User: How can a nanobody grip a surface where nonpolar side chains lie among acids and bases that are costly to take out of water? The target is a YwqK family antitoxin from a Campylobacterales toxin-antitoxin system.

Target: MLKKIVNVAMVLSVCLSIGYAKPLKECKSERDRLNGCVEQRYYDDDRRKLQVETPYKNGKINGVKKVYYESGQLSRETLFENGKANGIMKEYYESGQLSRETLFENGKTNGVVKSYYKSGQLEEEVTYENDKVNGVRKEYYESGKLKKEILYEYDRTITRKEYDESGKLIKSQQNK

Starting nanobody: EVQLVESGGGLVQAGGSLRLSCVASGITIGNSYMAWYRQPPGNERDWVATILGSHPYYADSVKGRFTVSRDNAKNTLYLQMNSLEPEDTATYYCWDFLSEIWGQGTLVTVSS

Structure prediction before any mutation:
Amino acid sequence: MLKKIVNVAMVLSVCLSIGYAKPLKECKSERDRLNGCVEQRYYDDDRRKLQVETPYKNGKINGVKKVYYESGQLSRETLFENGKANGIMKEYYESGQLSRETLFENGKTNGVVKSYYKSGQLEEEVTYENDKVNGVRKEYYESGKLKKEILYEYDRTITRKEYDESGKLIKSQQNK
Amino acid sequence: EVQLVESGGGLVQAGGSLRLSCVASGITIGNSYMAWYRQPPGNERDWVATILGSHPYYADSVKGRFTVSRDNAKNTLYLQMNSLEPEDTATYYCWDFLSEIWGQGTLVTVSS
Repeated sequence: MLKKIVNVAMVLSVCLSIGYAKPLKECKSERDRLNGCVEQRYYDDDRRKLQVETPYKNGKINGVKKVYYESGQLSRETLFENGKANGIMKEYYESGQLSRETLFENGKTNGVVKSYYKSGQLEEEVTYENDKVNGVRKEYYESGKLKKEILYEYDRTITRKEYDESGKLIKSQQNK
Repeated sequence: EVQLVESGGGLVQAGGSLRLSCVASGITIGNSYMAWYRQPPGNERDWVATILGSHPYYADSVKGRFTVSRDNAKNTLYLQMNSLEPEDTATYYCWDFLSEIWGQGTLVTVSS
């Protein structure tokens, strides 16, 4: 009795602190989209295989949008704020392994986009500034060794270095 | 409201080239996340290429042969397909990340 009461109080406190008590209802109207709801799209007419789950608030996409493989595995999740991607997008292989991470700011790619091999090893890092490649791009072999290092200025290649798997420089180019 | 319309498919001999177009309406494609997928006859839809901002990503089976690009002035996504092989035969679909809308597809048949 006493342990159960204490646990309930602790659970309620955590729920109140995060401001979230129950899942949003399914969207049925524009009023629902203003007040908060989830729109769902299915692979099948029988609505047994969820494909996309889109949260709404204030009439716009707001919250974590989720996309699933037909197998039911999570394929992509993206944070939206006021109708624009604004936060980290994560994409997954059907195996459940992370395949790519993308940071969006107000609907634009900004920061380092990381891509991974199915093994979980880092495959590529591309630096973006407001949807343009700006900074260093690095590509790796599955062994973890550097394969390519390319410097960009707003989508323009400035330097390029390429290495074989032993670490030997096999190409070096500078554009000006 | 939102539509993606693919075009440029057809019959081509192995080793040939085609350029597919995907014209968007009801949205501005800008520098958003867009992709090409394909569905070979009797098979599931496979990923082909993605463009994220200005940076492309390709499936291993098409690297070096296909190029994804876009023309924001024409609100159009392109897929340039070179060195086509019979295994490239499929219906090709354009896809938009934000709207989760697919086009109707355009058939590409590569004959040997």

Advisor: In general, it must cover the nonpolar patches while supplying partners for the polar groups it buries. All structures and binding effects here are computed predictions, not experimental findings. Numbering is sequential along each chain rather than by an antibody scheme, and each mutant is compared with the incumbent, the best design so far.

User: In CDR2, L52 touches target V113 and makes a backbone hydrogen bond to Y128, while S54 bonds to target D155. What about L to F at position 52 with S to T at 54?

Advisor: The pair is predicted to be severely damaging and is dropped. No reliable binding pose emerges. Crowding in the loop is possible, but neither edit can be singled out.

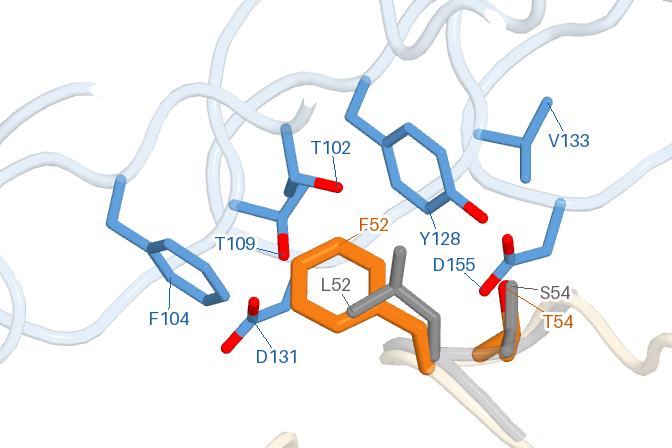
L to F at 52 and S to T at 54, overlaid on the earlier pose near target Y128 and D155, with old side chains gray, new ones orange and target residues blue. In every panel, a dashed line is a polar contact in that particular model; the text follows the consensus of the predictions, so the two can differ.

User: W95 in CDR3 rests against target R76. What does W to D at position 95 do?

Advisor: It ranks about level, so the incumbent stays. Aspartate forms a salt bridge with R76, while binder L52 loses touch with target V113. The charge pair may simply compensate for the lost packing.

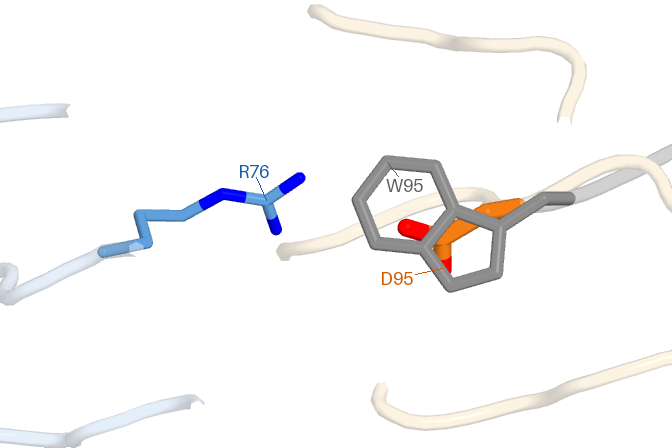
W to D at 95, beside target R76.

User: N31 in CDR1 touches target D131, Y57 in CDR2 lies against target R100, and L98 in CDR3 grazes target K65. What about N to H at position 31, Y to W at 57 and L to Q at 98?

Advisor: This mutant ranks higher and becomes the incumbent. H31 touches target D131 and K132 and hydrogen-bonds to D155. W57 spans target R100, V113 and Y128 and bonds to E124, while Q98 has no stable partner. Some packing is lost at binder Y33, L52 and F97. The indole's broad face and NH donor plausibly suit this mixed patch, though no edit is isolated.

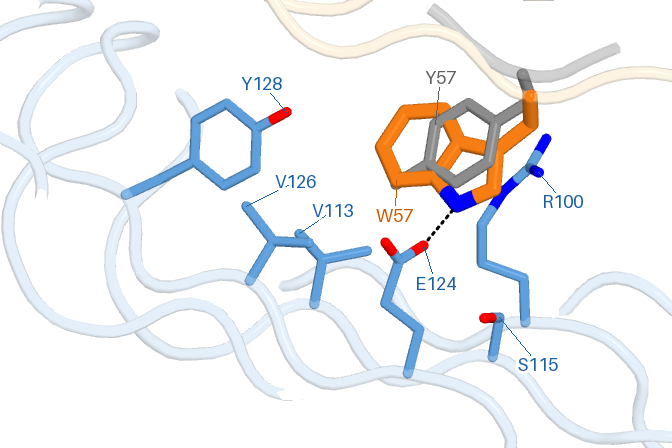
Y to W at 57, among target R100, V113, E124 and Y128.

User: Binder L52 now sits against target T109 and Y128. And L to V at position 52?

Advisor: It is predicted to be tolerated, without displacing the incumbent. Valine keeps both contacts and the backbone bond to Y128, suggesting that leucine's extra length adds little.

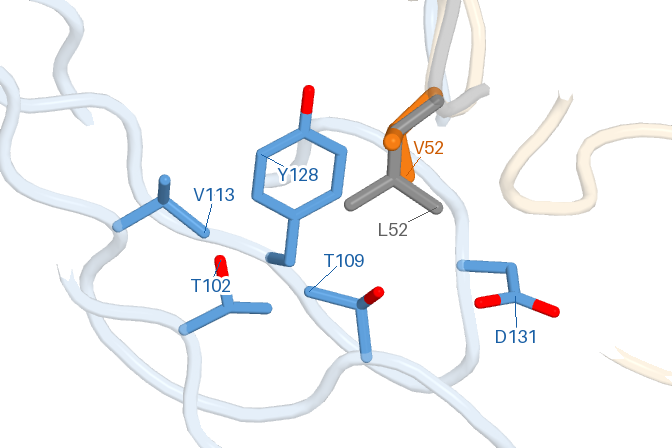
L to V at 52, near target T109 and Y128.

User: Take L to M at position 52, S to H at 54 and W to D at 95. The old residues meet target T109 and Y128, D155, and R76, respectively.

Advisor: That combination ranks far lower, with no dependable pose. The edit at 95 is neutral alone in the starting design, so suspicion falls on the CDR2 pair or on the edits interacting.

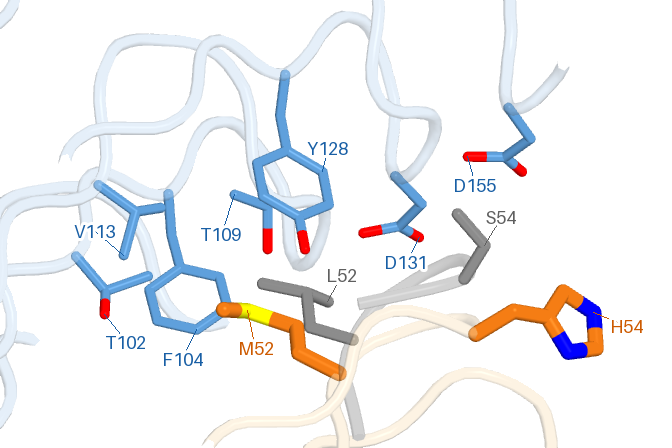
L to M at 52 and S to H at 54, near target T109, Y128 and D155.

User: Y33 in CDR1 touches target M89 and hydrogen-bonds to E91 and R100. G53 in CDR2 skims target Y128, D131 and D155. What of Y to D at position 33 and G to W at 53?

Advisor: Heavy damage is predicted, and the binder cannot be placed with confidence. An acid near target E91 could be repelled, and tryptophan could crowd the loop.

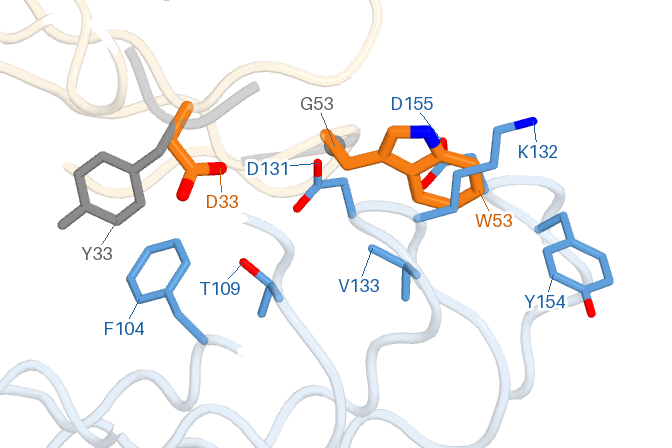
Y to D at 33 and G to W at 53, overlaid on the earlier pose near target F104, D131 and D155.

User: H55 in CDR2 bonds to target E124 and contacts V126 and R137. Suppose H to N at position 55 accompanies Y to F at 33, the partner of target M89, E91 and R100?

Advisor: The mutant ranks much lower, and its pose is uncertain. Phenylalanine lacks the hydrogen-bonding hydroxyl, and asparagine lacks histidine's ring. Either loss might be responsible.

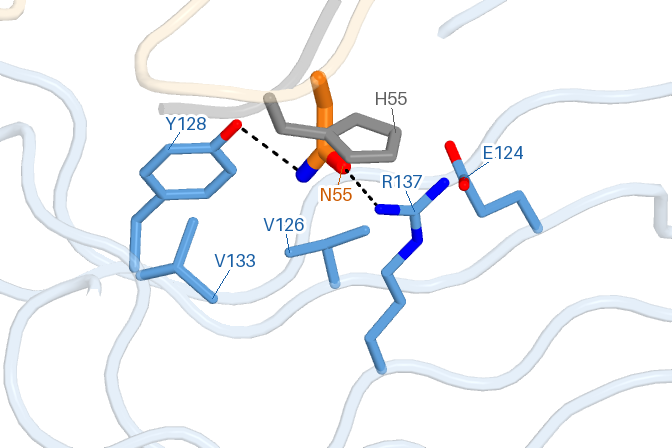
H to N at 55, near target E124, V126 and R137.

User: F97 in CDR3 nestles among target T78, F80, A85, M89 and F104. With binder Y33 and G53 placed as before, how do Y to S at position 33, G to E at 53 and F to Y at 97 fare?

Advisor: They are predicted to be very damaging, leaving no trustworthy pose. Possible causes include the missing ring at 33, an acid near target D131 and D155, and a hydroxyl in a largely nonpolar patch.

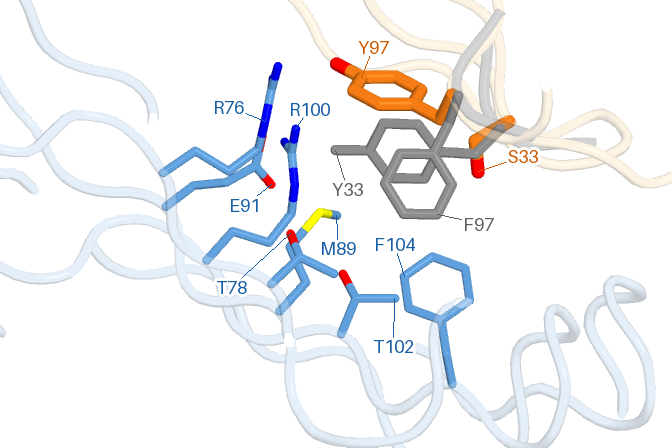
F to Y at 97 and Y to S at 33, overlaid on the earlier pose near target M89, E91, R100 and F104.

User: Binder H31 touches target D131 and K132, and both it and S54 bond to target D155. What about H to D at position 31 with S to G at 54?

Advisor: The pair is predicted to be advantageous, and both edits carry forward. D31 forms a salt bridge with K132, despite sitting near the negative D155. G54 keeps the backbone bond to D155. The new charge pair may outweigh the repulsion, though glycine's flexibility could also contribute.

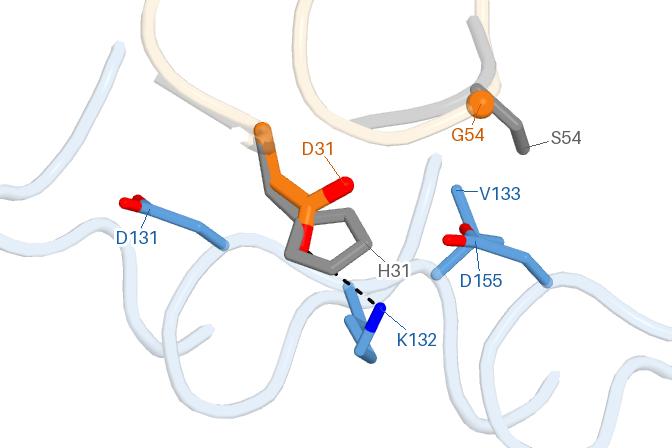
H to D at 31 and S to G at 54, near target D131, K132 and D155.

User: E100 in CDR3 leans on target K65 and forms a salt bridge with it. What follows from E to D at position 100?

Advisor: It ranks higher, giving a new incumbent. The salt bridge survives without the packing. A shorter side chain may sacrifice less freedom in pairing, but the contacts alone do not explain the gain.

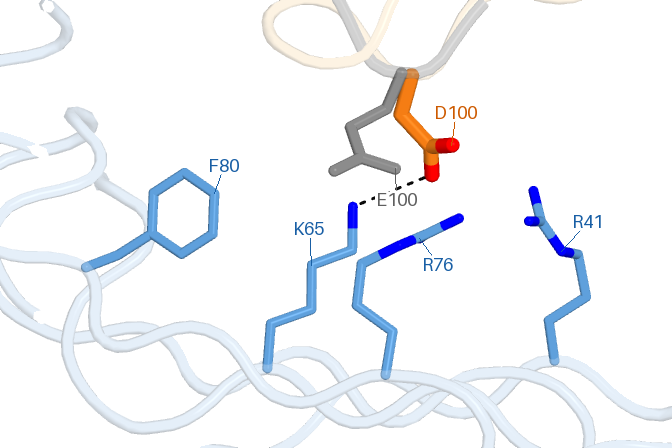
E to D at 100, near target K65 and R76.

User: And H to T at position 55, where histidine meets target E124, V126 and R137?

Advisor: This single edit ranks far lower. Threonine retains V126 and R137 and bonds to target Y128, but loses E124. Binder D60 also comes near the like-charged target E123, and binder G53 loses a backbone bond to target D131. Histidine's reach to E124 probably helps seat the loop.

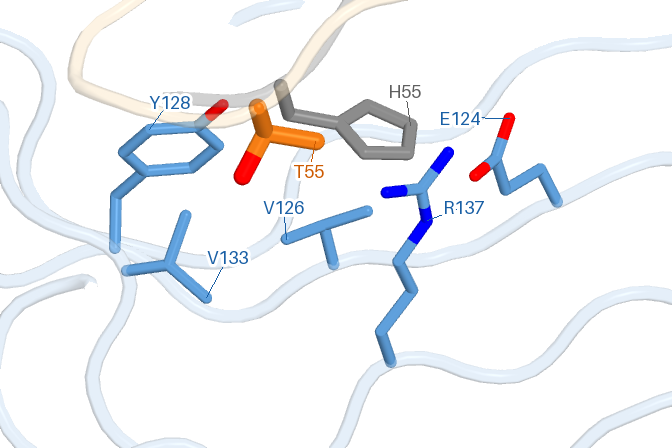
H to T at 55, among target E124, V126, Y128 and R137.

User: Binder L52 currently contacts target T109, Y128 and D131. How about L to N at position 52?

Advisor: The ranking hardly moves, and leucine stays. Asparagine hydrogen-bonds to T109 and D131 and preserves the packing and backbone bond with Y128. Polar contacts apparently can replace nonpolar ones here.

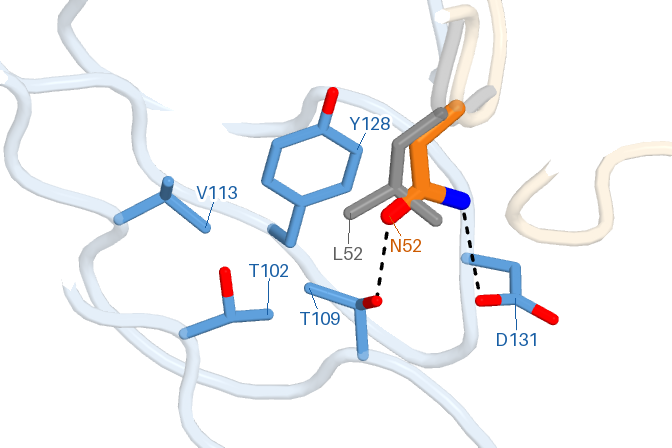
L to N at 52, near target T109, Y128 and D131.

User: Consider D to I at position 31, W to V at 57 and F to M at 97. The old residues engage target K132, the patch around R100 and Y128, and the patch around F80, respectively.

Advisor: Together they are predicted to be strongly damaging, with no credible pose. Removing a salt bridge and two aromatic rings probably costs too much, although each edit's share is unknown.

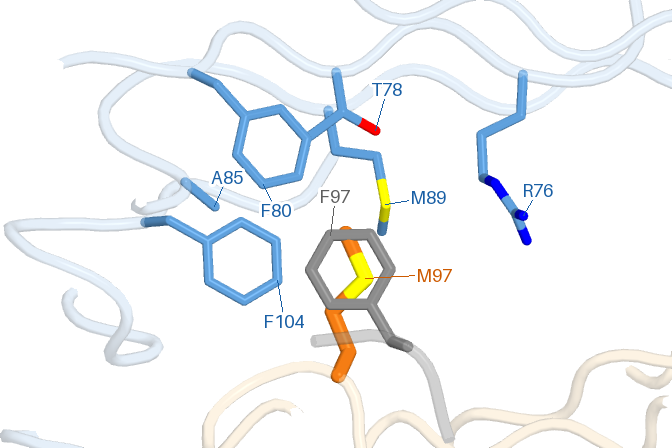
F to M at 97, among target T78, F80, M89 and F104.

User: Binder D31 pairs with target K132, and binder D100 with target K65. What about D to S at position 31 and D to T at 100?

Advisor: The result ranks much lower. S31 touches only target D131, and T100 scarcely reaches K65. Hydrogen bonds from binder T50 and Q98 also disappear. Losing both salt bridges is the likely cause.

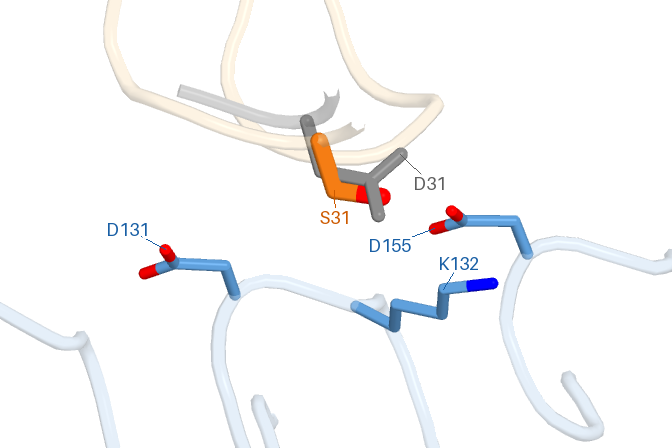
D to S at 31, near target D131, K132 and D155.

User: Binder G54 bonds through its backbone to target D155. What does G to M at position 54 do?

Advisor: Methionine is predicted to be tolerated but is not adopted. It lies against D155 in place of the hydrogen bond, and binder G53 loses its backbone bond too. New packing may offset those losses, so this position appears to have room for a side chain.

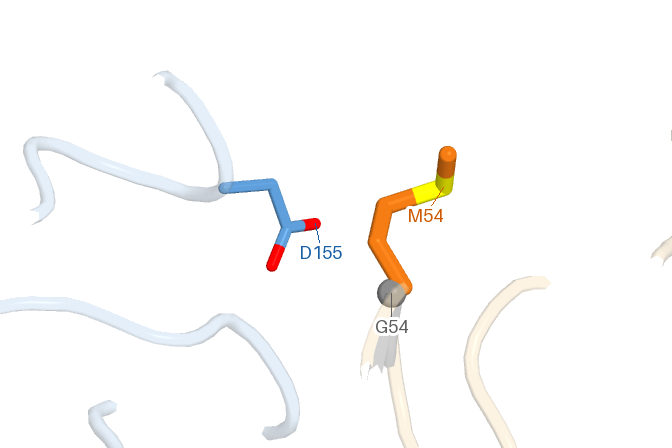
G to M at 54, beside target D155.

User: Binder G53 shares a backbone-to-backbone hydrogen bond with target D131. What about G to W at position 53 alone?

Advisor: It ranks far lower. Tryptophan bonds to target T109 and D131, but the backbone bond vanishes, and binder D31 loses its contacts with target D131 and K132. The bulk seems to displace neighboring interactions.

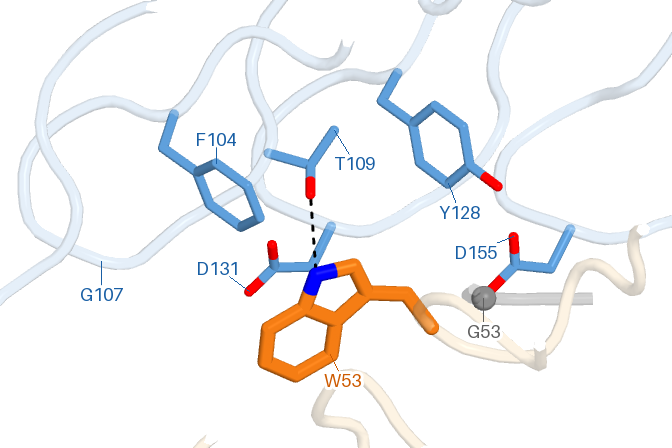
G to W at 53, near target T109, Y128 and D131.

User: In CDR1, S32 brushes target D131 and Y33 bonds to target E91 and R100. T50 in CDR2 also bonds to R100. What of S to D at position 32, Y to L at 33 and T to I at 50?

Advisor: These are predicted to be highly damaging, so the incumbent stands. D32 sits near the negative D131, L33 keeps only its contact with target M89, and I50 makes just glancing contact. Repulsion and lost hydrogen bonds plausibly combine.

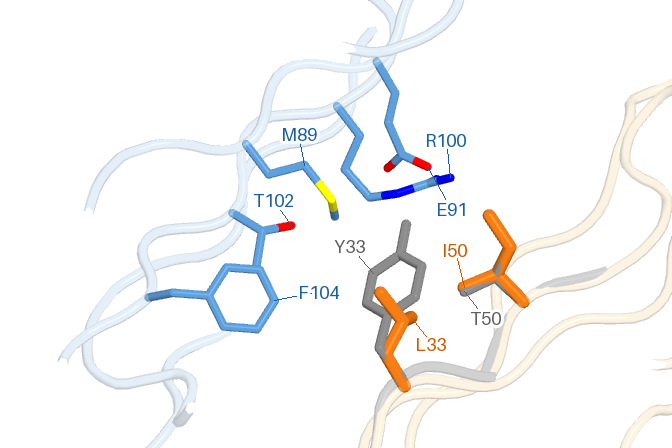
Y to L at 33 and T to I at 50, near target M89, E91 and R100.

User: Which design is best overall?

Advisor: The best carries N to D at position 31, S to G at 54, Y to W at 57, L to Q at 98 and E to D at 100. It ranks far higher than the start, with a confidently predicted interface.

Final nanobody: EVQLVESGGGLVQAGGSLRLSCVASGITIGDSYMAWYRQPPGNERDWVATILGGHPWYADSVKGRFTVSRDNAKNTLYLQMNSLEPEDTATYYCWDFQSDIWGQGTLVTVSS

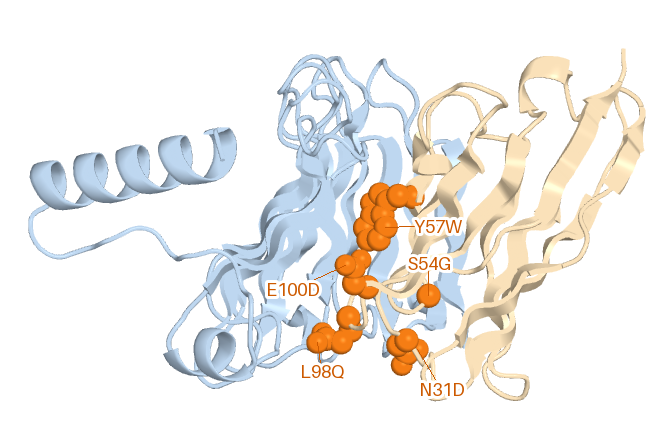
The final complex, with the target pale blue, the binder pale orange and side chains that differ from the start as orange spheres.

User: What does this target want from a binder?

Advisor: The predictions favor ring-bearing side chains across its strands: F97 on the nonpolar patch around target F80 and F104, Y33 bonding to target E91 and R100, and H55 and W57 both packing and bonding to target E124. Of these, only position 55 is tested alone. They also favor short acids at binder positions 31 and 100, facing target K132 and K65, and glycine at 53 for a close backbone approach.

There is latitude in the binder for valine or asparagine at 52, methionine at 54 and aspartate at 95, each taken singly. The predictions disfavor tryptophan at 53, threonine at 55, and combinations that enlarge 52 and 54 together, strip the aromatic contacts, or leave the target's charged groups without their polar partners.